Client: The target is the HNH domain-containing protein from Chryseobacterium artocarpi: MDSPEWKAKRQLVFERDENLCQECKSAPAFHVHHLTYANIFNEKLEDLLSVCAECHSKIHHQELMDKINSLKERK

The starting antibody Fv, with heavy (HC) and light (LC) chains each numbered sequentially, is: VH: EVQLQESGPSLVKPSQTLSLTCSVTGVSITMHAGNWIRKFPGNKFEYMGYILNPRNIKYNPSLKSRISFTRDTSKNQFYLKLNSVTTEDTATYYCAIMKNGIWGAGTTVTVSS VL: DVVMTQSPVSLPVSLGDQASISCRSSQSLVAGYGRNFLHWFLQKPGQSPKLLIYKASNRESGVPDRFSGSGSGTDFTFKISRVEAEDLGVYFCFQDYANPYTFGGGTKLEIK

A model of the two together, with the target as the first chain:
């Protein structure tokens, strides 16, 4: 995440999203979230979403809970 | 607990400016965009826009010539001005923070002679 | 402007029935990989709107599992699996994909 190419892409995502978290539409953007890792190291802008710190944490928590619930259903 | 409360006049004459205040408790308005929404008679909502800070404001294009938003972070308040009102601006006005969908109670404004 | 069309306008039900509400948008609301900028609110008489479902299918914290949302792109559905008295009111879909953000015309859920 430290390459000049990534830094440039991150800025384009923030500019597209008007520096506003696209998950909550409320707080300033601080992170770029991958909607998919299918194109990691060659990410398209459509794979990326600006998020605030709180929504970033909330998304990771929900992804964990979904994985746990998926494992419970297989039993 | 996050709470929002609208305040302002309930009656405004045509051609005047409508000014409303949203008072926020439980979070800082420096961290959350303040939104204005109005509901016309007949259950029709219109999104009016948001203010995140003085450099990040978005207006509904239909209102852009008449509307402005400001805020006062020391009072934790954000404000709506709507110029040149007509009877068609009669509505219940809400302020909101869209994170978690938190709305104020609403204030009914009648525009009448 | 994105036009949001809800149907039905009025939905009379008996308590315990399933309820289904449709919302159709005049343009796609999906961003990559299923991020739909479509939300569902309930407004009970004399109350402020309350968020029930965000991003088409995610229940807001504290919302019972009898409420669900589905759909993508232009066609969205909101369902209540077993209607309770506290569910009565007007349901609205709302899009925050394109400026200006717009609401559907509402669906009144009422006892028949």
């Amino acid at each position: 995440m430290d390459s000049p190419e990534w830094k440039a892409k991150r800025q384009l995502v923030f500019e597209r999203d008007e520096n506003l978290c696209q998950e909550c539409k409320s707080a300033p953007a601080f992170h770029v979230h991958h909607l998919t890792y299918a194109n990691i190291f060659n990410e398209k802008l459509e794979d990326l979403l600006s998020v605030c710190a709180e929504c970033h944490s909330k998304i990771h928590h929900q992804e964990l809970m979904d994985k746990i619930n998926s494992l419970k259903e297989r039993k | 607990e996050v709470q929002l409360q609208e305040s302002g006049p309930s009656l405004v004459k045509p051609s005047q400016t409508l000014s409303l205040t949203c008072s926020v408790t439980g979070v800082s308005i420096t961290m959350h965009a303040g939104n204005w929404i109005r509901k016309f008679p007949g259950n029709k909502f219109e999104y009016m826009g948001y203010i995140l800070n003085p450099r990040n404001i978005k207006y509904n294009p239909s209102l852009k010539s008449r509307i402005s938003f400001t805020r006062d972070t020391s009072k934790n308040q954000f404000y709506l001005k709507l110029n040149s009102v007509t009877t068609e601006d009669t509505a219940t006005y809400y302020c909101a923070i869209m994170k978690n969908g938190i709305w104020g109670a609403g204030t009914t404004v009648t525009v009448s002679s | 402007d994105v036009v949001m069309t809800q149907s039905p306008v009025s939905l009379p039900v008996s308590l315990g029935d399933q309820a289904s509400i449709s919302c159709r948008s005049s343009q796609s609301l999906v961003a990559g990989y299923g991020r739909n900028f479509l939300h569902w609110f309930l407004q009970k008489p004399g109350q402020s709107p309350k968020l029930l479902i965000y991003k088409a299918s995610n229940r807001e914290s504290g919302v019972p599992d009898r409420f669900s949302g589905s759909g993508s792109g232009t066609d969205f559905t909101f369902k209540i699996s077993r209607v309770e008295a506290e569910d009565l009111g007007v349901y609205f879909c709302f899009q925050d994909y394109a400026n200006p953000y717009t609401f559907g015309g509402g669906t009144k859920l009422e006892i028949k």

Consultant: None of these binders has been made or tested; structures and binding effects alike are predictions.

Client: The first variant combines LC Y33N, Y54I, K55E and Y101R. Tyr33 in CDR-L1 rests against target Leu35, Thr36 and Asp47, and Lys55 in CDR-L2 hydrogen-bonds to the backbone of target Gln22 and Glu23. Framework Tyr54 grazes target Glu23, and Tyr101 in CDR-L3 grazes target Lys25. Is the interaction likely to be reinforced?

Consultant: No, likely undermined, so the start remains the incumbent. No reliable pose emerges. K55E may repel target Glu23, but the four mutations cannot be separated.

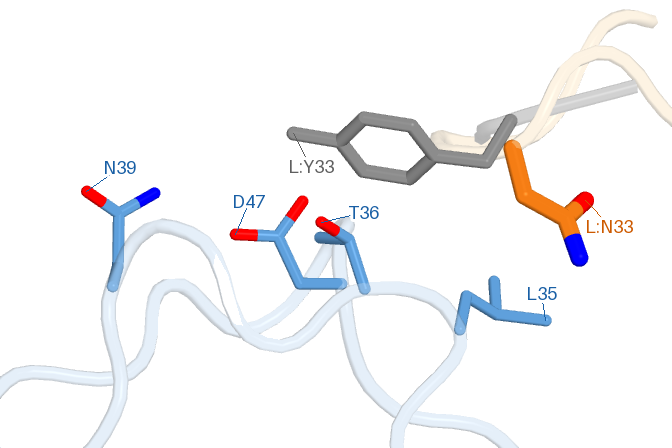
LC Y33N, with the old side chain gray, the new one orange, and target Leu35, Thr36 and Asp47 blue. Dashes in these pictures mark polar contacts in a single prediction; some don't hold up in repeat predictions, and the text doesn't count them.

Client: HC Ala33 in CDR-H1 pairs backbones with target Ser26, while HC Lys99 in CDR-H3 touches target Cys24 and salt-bridges to Glu54. Would A33H with K99S bind less well than the incumbent?

Consultant: Yes, less well, by prediction. The pose is uncertain; histidine may crowd the backbone pairing, and serine cannot form the salt bridge.

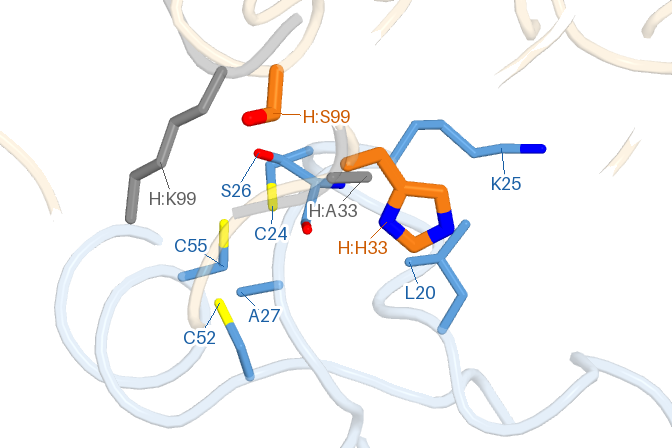
HC K99S and A33H, overlaid on the earlier pose near target Cys24 and Ser26.

Client: In what direction, if any, would LC Y33K move binding, replacing the ring that lies against target Leu35, Thr36 and Asp47?

Consultant: Predicted binding stays about put, and the incumbent stands. Lysine only brushes target Leu35, and LC Lys55 loses its hydrogen bond to target Gln22, suggesting these contacts contribute little here.

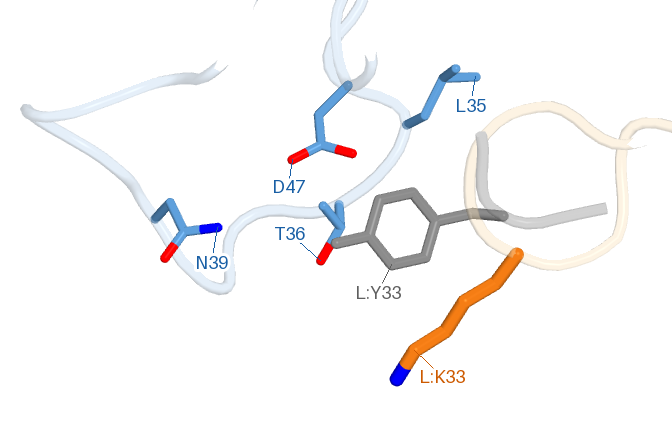
LC Y33K with target Leu35, Thr36 and Asp47.

Client: LC Arg35 in CDR-L1 salt-bridges to target Glu23 and touches Leu35. How would LC R35K change the interaction, together with HC K99N opposite target Cys24 and Glu54?

Consultant: The pair is expected to weaken it, with no dependable pose. R35K keeps its charge whereas K99N does not, making the latter a suspect, though unproven.

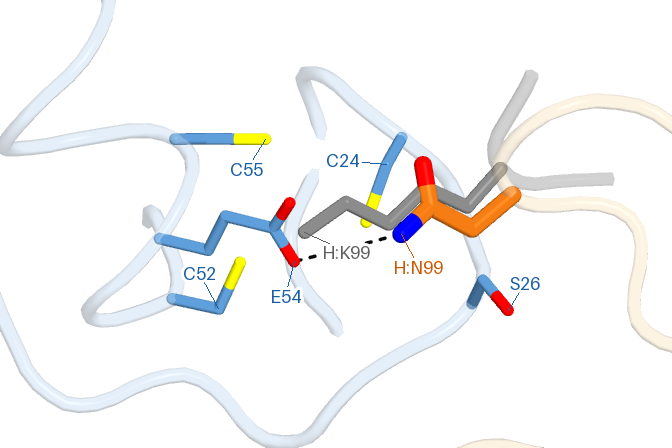
HC K99N with target Cys24, Ser26 and Glu54.

Client: Is the interaction likely to be reinforced by HC K99Y alone, at that same contact with target Cys24 and Glu54?

Consultant: No, likely undermined. Tyrosine's placement is unclear, but this isolates the position: a neutral ring probably cannot replace a flexible, positive side chain beside glutamate.

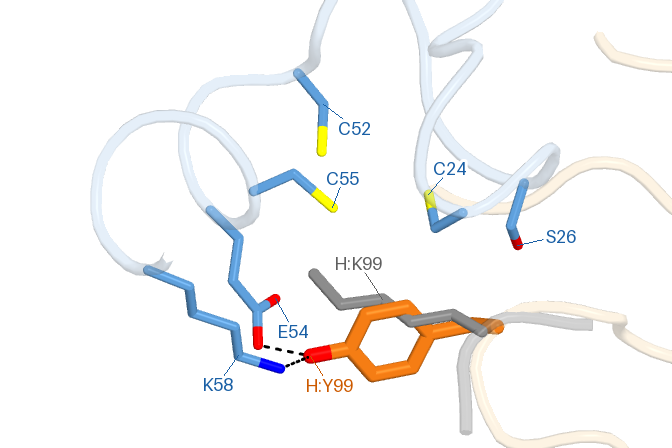
HC K99Y with target Cys24, Glu54 and Lys58.

Client: HC Leu52 in CDR-H2 leans on target Pro28, and LC Tyr33 on target Leu35, Thr36 and Asp47. Would HC L52H with LC Y33F bind less well?

Consultant: Yes, it is predicted to, and its pose is unresolved. Since LC position 33 tolerates lysine, the likelier cause is polar histidine replacing a hydrophobic contact with proline.

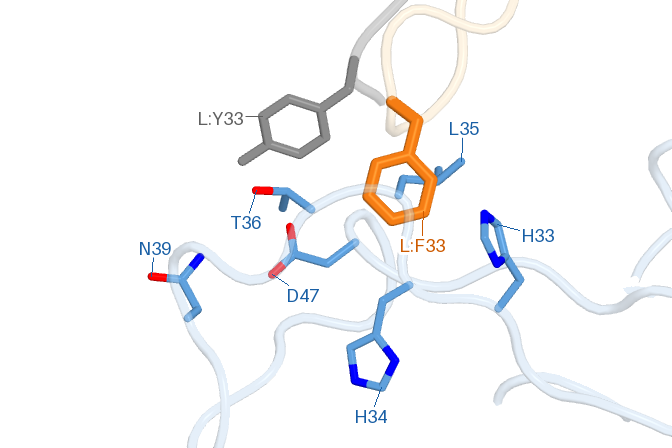
LC Y33F, overlaid on the earlier pose near target Leu35, Thr36 and Asp47.

Client: HC His32 in CDR-H1 hydrogen-bonds to target Ser26. In what direction, if any, would H32Y move binding?

Consultant: Upward in the prediction, making this the incumbent. Tyrosine packs against Ser26, and LC Lys55 gains a salt bridge to target Glu23. The larger ring may seat the antibody better, outweighing the hydrogen bond.

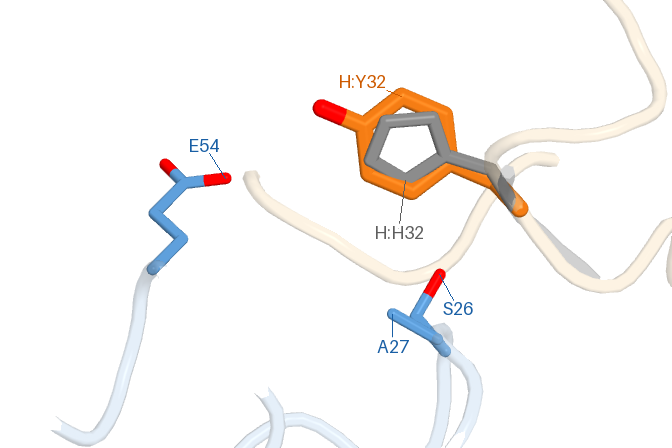
HC H32Y with target Ser26, Ala27 and Glu54.

Client: Besides contacting target Cys24 and Glu54, HC Lys99 now has a backbone hydrogen bond with target Ser26 and sits near the like-charged target Lys58. How would K99L change the interaction?

Consultant: It would likely weaken it. No clear pose results, but losing the attraction to Glu54 plausibly costs more than relieving the repulsion gains.

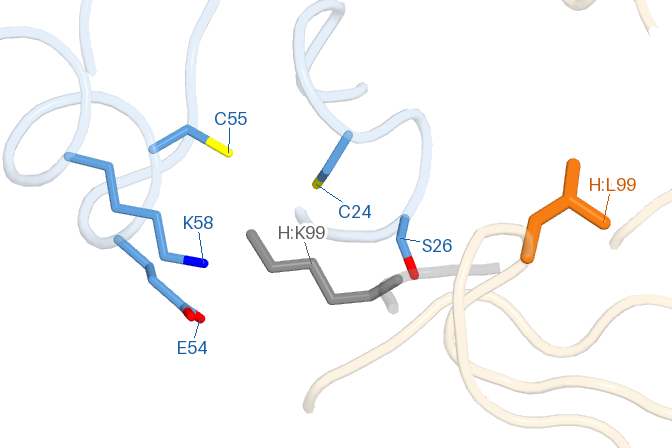
HC K99L, overlaid on the earlier pose near target Cys24, Glu54 and Lys58.

Client: HC Tyr32 rests on target Ser26, and HC Leu52 on target Ala27 and Pro28. Are Y32S and L52A together likely to reinforce the interaction?

Consultant: No, they likely undermine it severely. The geometry is uncertain, but shrinking both side chains presumably strips packing from this target loop.

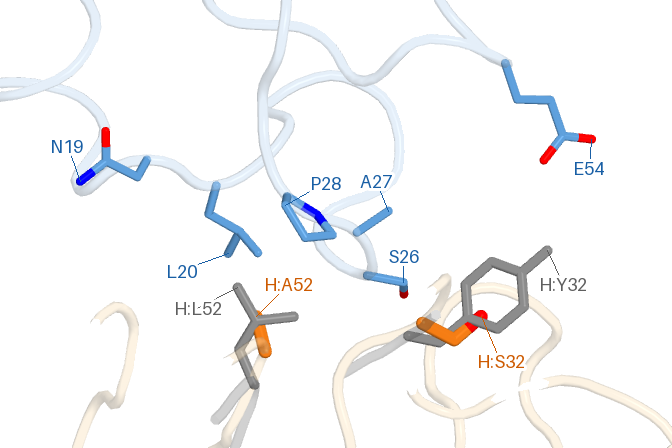
HC L52A and Y32S with target Ser26, Ala27 and Pro28.

Client: HC Ile97 in CDR-H3 just grazes target Ser26. Would I97H bind less well than the incumbent?

Consultant: Yes, less well, as modelled. Histidine makes no lasting target contact, although HC Lys99 gains packing against Ser26. The contacts do not explain the decline.

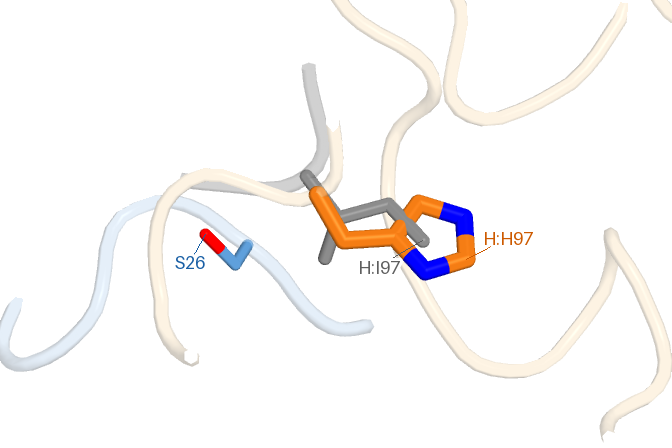
HC I97H with target Ser26.

Client: HC Met98 in CDR-H3 brushes target Ser26, and LC Gly32 in CDR-L1 brushes target Leu35. Which way, if any, would HC M98F with LC G32W move binding?

Consultant: Upward, by prediction, and both join the incumbent. Phenylalanine still only brushes Ser26, while tryptophan lies against target Arg16, Leu35, Glu46 and Leu49. LC Tyr33 trades target Thr36 for Gln22, HC Lys99 gains packing with target Ser26, and HC Tyr50 loses target Leu20. Covering that partly hydrophobic patch with a broad ring plausibly helps, though neither mutation is tried alone.

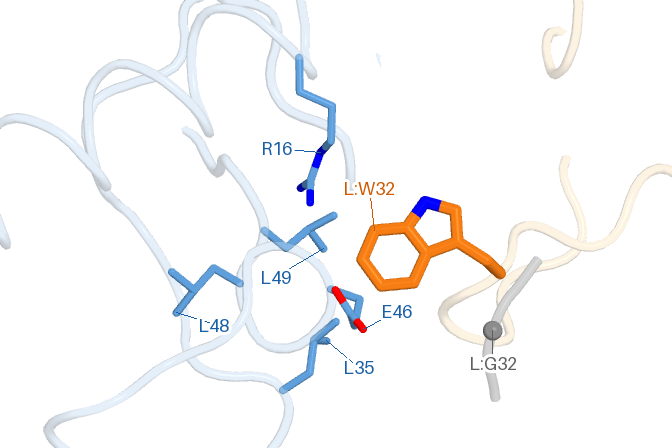
LC G32W, with the old binder overlaid on the new pose, near target Arg16, Leu35, Glu46 and Leu49.

Client: HC Lys58 in CDR-H2 salt-bridges to target Glu18, HC Lys99 to target Glu54, and LC Arg35 and Lys55 to target Glu23. How would HC K58H and K99N with LC R35Y and K55Y change the interaction?

Consultant: They are predicted to weaken it greatly, leaving no trustworthy pose. Removing four positive partners of target glutamates probably destroys the charge match.

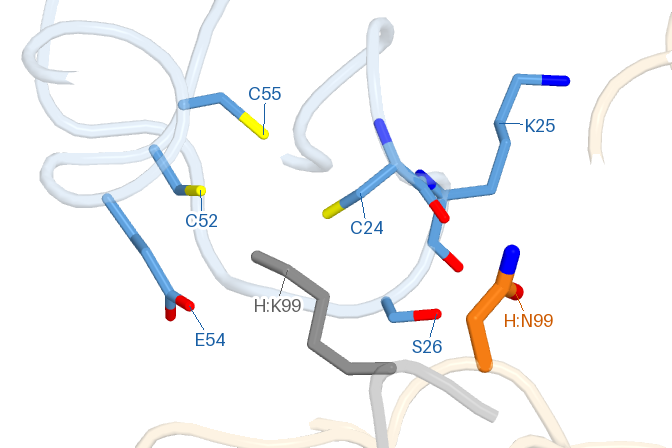
HC K99N, overlaid on the earlier pose near target Cys24, Ser26 and Glu54.

Client: LC Ala31 in CDR-L1 has no stable target contact, and LC Asp96 in CDR-L3 has a backbone hydrogen bond with target Lys25. Is the interaction likely to be reinforced by A31E with D96L?

Consultant: Yes, likely reinforced, and both carry forward. Glutamate salt-bridges to Lys25, while leucine keeps the backbone bond and packs against it. This may suit lysine's charged tip and hydrocarbon stem together. Heavy-chain contacts shift too: Tyr50 regains target Leu20, and Asn56 moves from target Glu18 to Asn19.

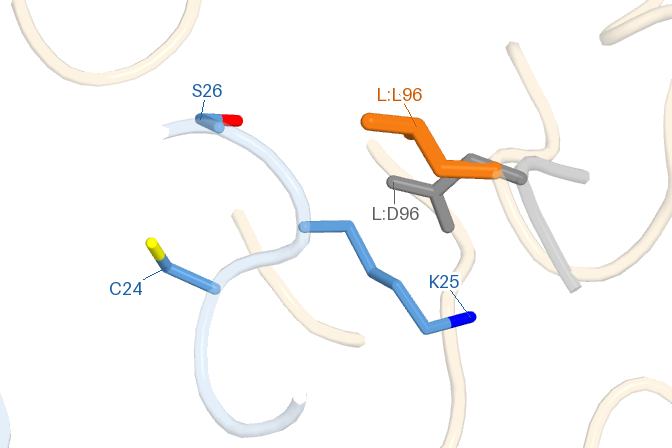
LC D96L with target Cys24, Lys25 and Ser26.

Client: HC Gly101 in CDR-H3 makes no consistent target contact. Would G101A bind less well?

Consultant: No, about as well in the prediction, so glycine stays. HC Tyr32 picks up target Glu54, but alanine itself stays off the target, probably explaining the indifference.

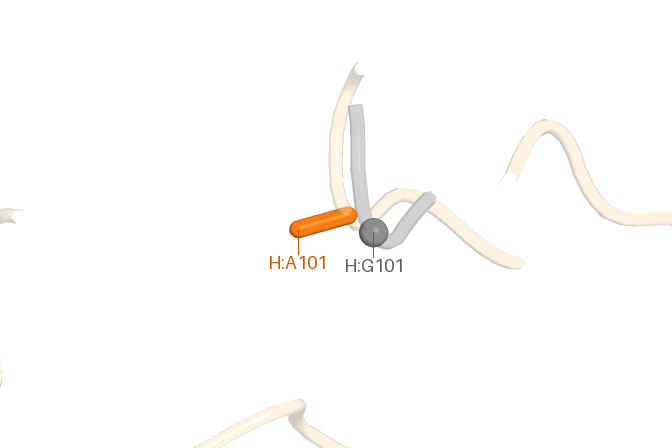
HC G101A, with no target residue near enough to draw.

Client: In CDR-H1, HC Met31 skims target Ala27 and Pro28, while HC Gly34 lacks steady contact. In CDR-L3, LC Tyr97 skims target Lys25, and LC Tyr101 target Leu20 and Lys25. In what direction, if any, would HC M31F and G34L with LC Y97G and Y101Q move binding?

Consultant: Upward, as computed, so all four are kept. Phenylalanine additionally grazes target Phe30, glycine still skims Lys25, and leucine and glutamine make no lasting contact. HC Asn56 gains a hydrogen bond to target Asn19 and HC Lys99 packs against target Ser26, while LC Leu96 loses its backbone bond. These small shifts do not clearly explain the gain.

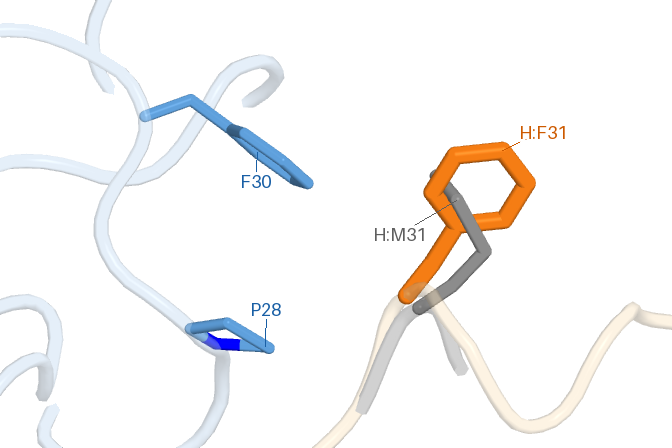
HC M31F with target Pro28 and Phe30.

Client: LC Arg35 salt-bridges to target Glu23. How would R35Q change the interaction?

Consultant: It likely wouldn't change it, and arginine stays. Glutamine hydrogen-bonds to Glu23, which may suffice while LC Lys55 supplies a positive charge.

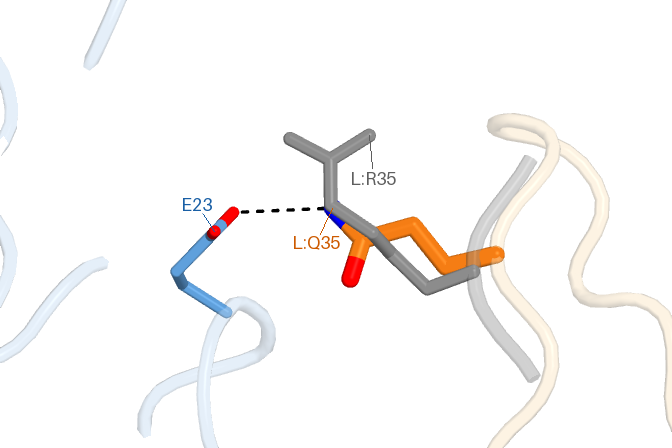
LC R35Q with target Glu23.

Client: Which design comes out best overall?

Consultant: The one carrying HC M31F, H32Y, G34L and M98F with LC A31E, G32W, D96L, Y97G and Y101Q. It is predicted to bind far better than the start, with moderate confidence in its interface. Its sequence is: VH: EVQLQESGPSLVKPSQTLSLTCSVTGVSITFYALNWIRKFPGNKFEYMGYILNPRNIKYNPSLKSRISFTRDTSKNQFYLKLNSVTTEDTATYYCAIFKNGIWGAGTTVTVSS VL: DVVMTQSPVSLPVSLGDQASISCRSSQSLVEWYGRNFLHWFLQKPGQSPKLLIYKASNRESGVPDRFSGSGSGTDFTFKISRVEAEDLGVYFCFQLGANPQTFGGGTKLEIK

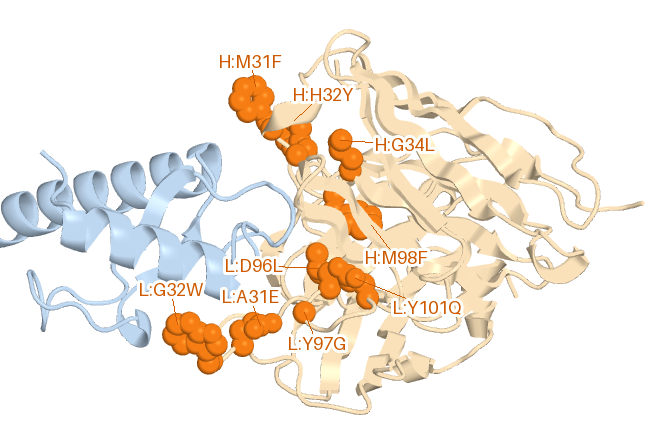
The final complex, with the target pale blue, the binder pale orange and side chains differing from the start as orange spheres.

Client: What does this target want from a binder?

Consultant: The predictions favor gripping its loop from Glu18 to Pro28 with complementary charges: HC Lys58 for target Glu18, LC Lys55 and either arginine or glutamine at LC 35 for target Glu23, and LC Glu31 with hydrophobic Leu96 for target Lys25. They also favor lysine at HC 99, although in the final model it packs against target Cys24, Ser26 and Glu54 without a clear salt bridge.

For shape, they favor tyrosine at HC 32, a small HC Ala33 pairing backbones with target Ser26, and hydrophobic HC Tyr50 and Leu52 around target Leu20 and Pro28. LC Trp32, introduced alongside HC Phe98, extends the interface over target Leu35 and Leu49. They disfavor replacing HC Lys99, putting histidine at HC 97, shrinking HC 32 and 52 together, and removing several positive charges that face the target's glutamates.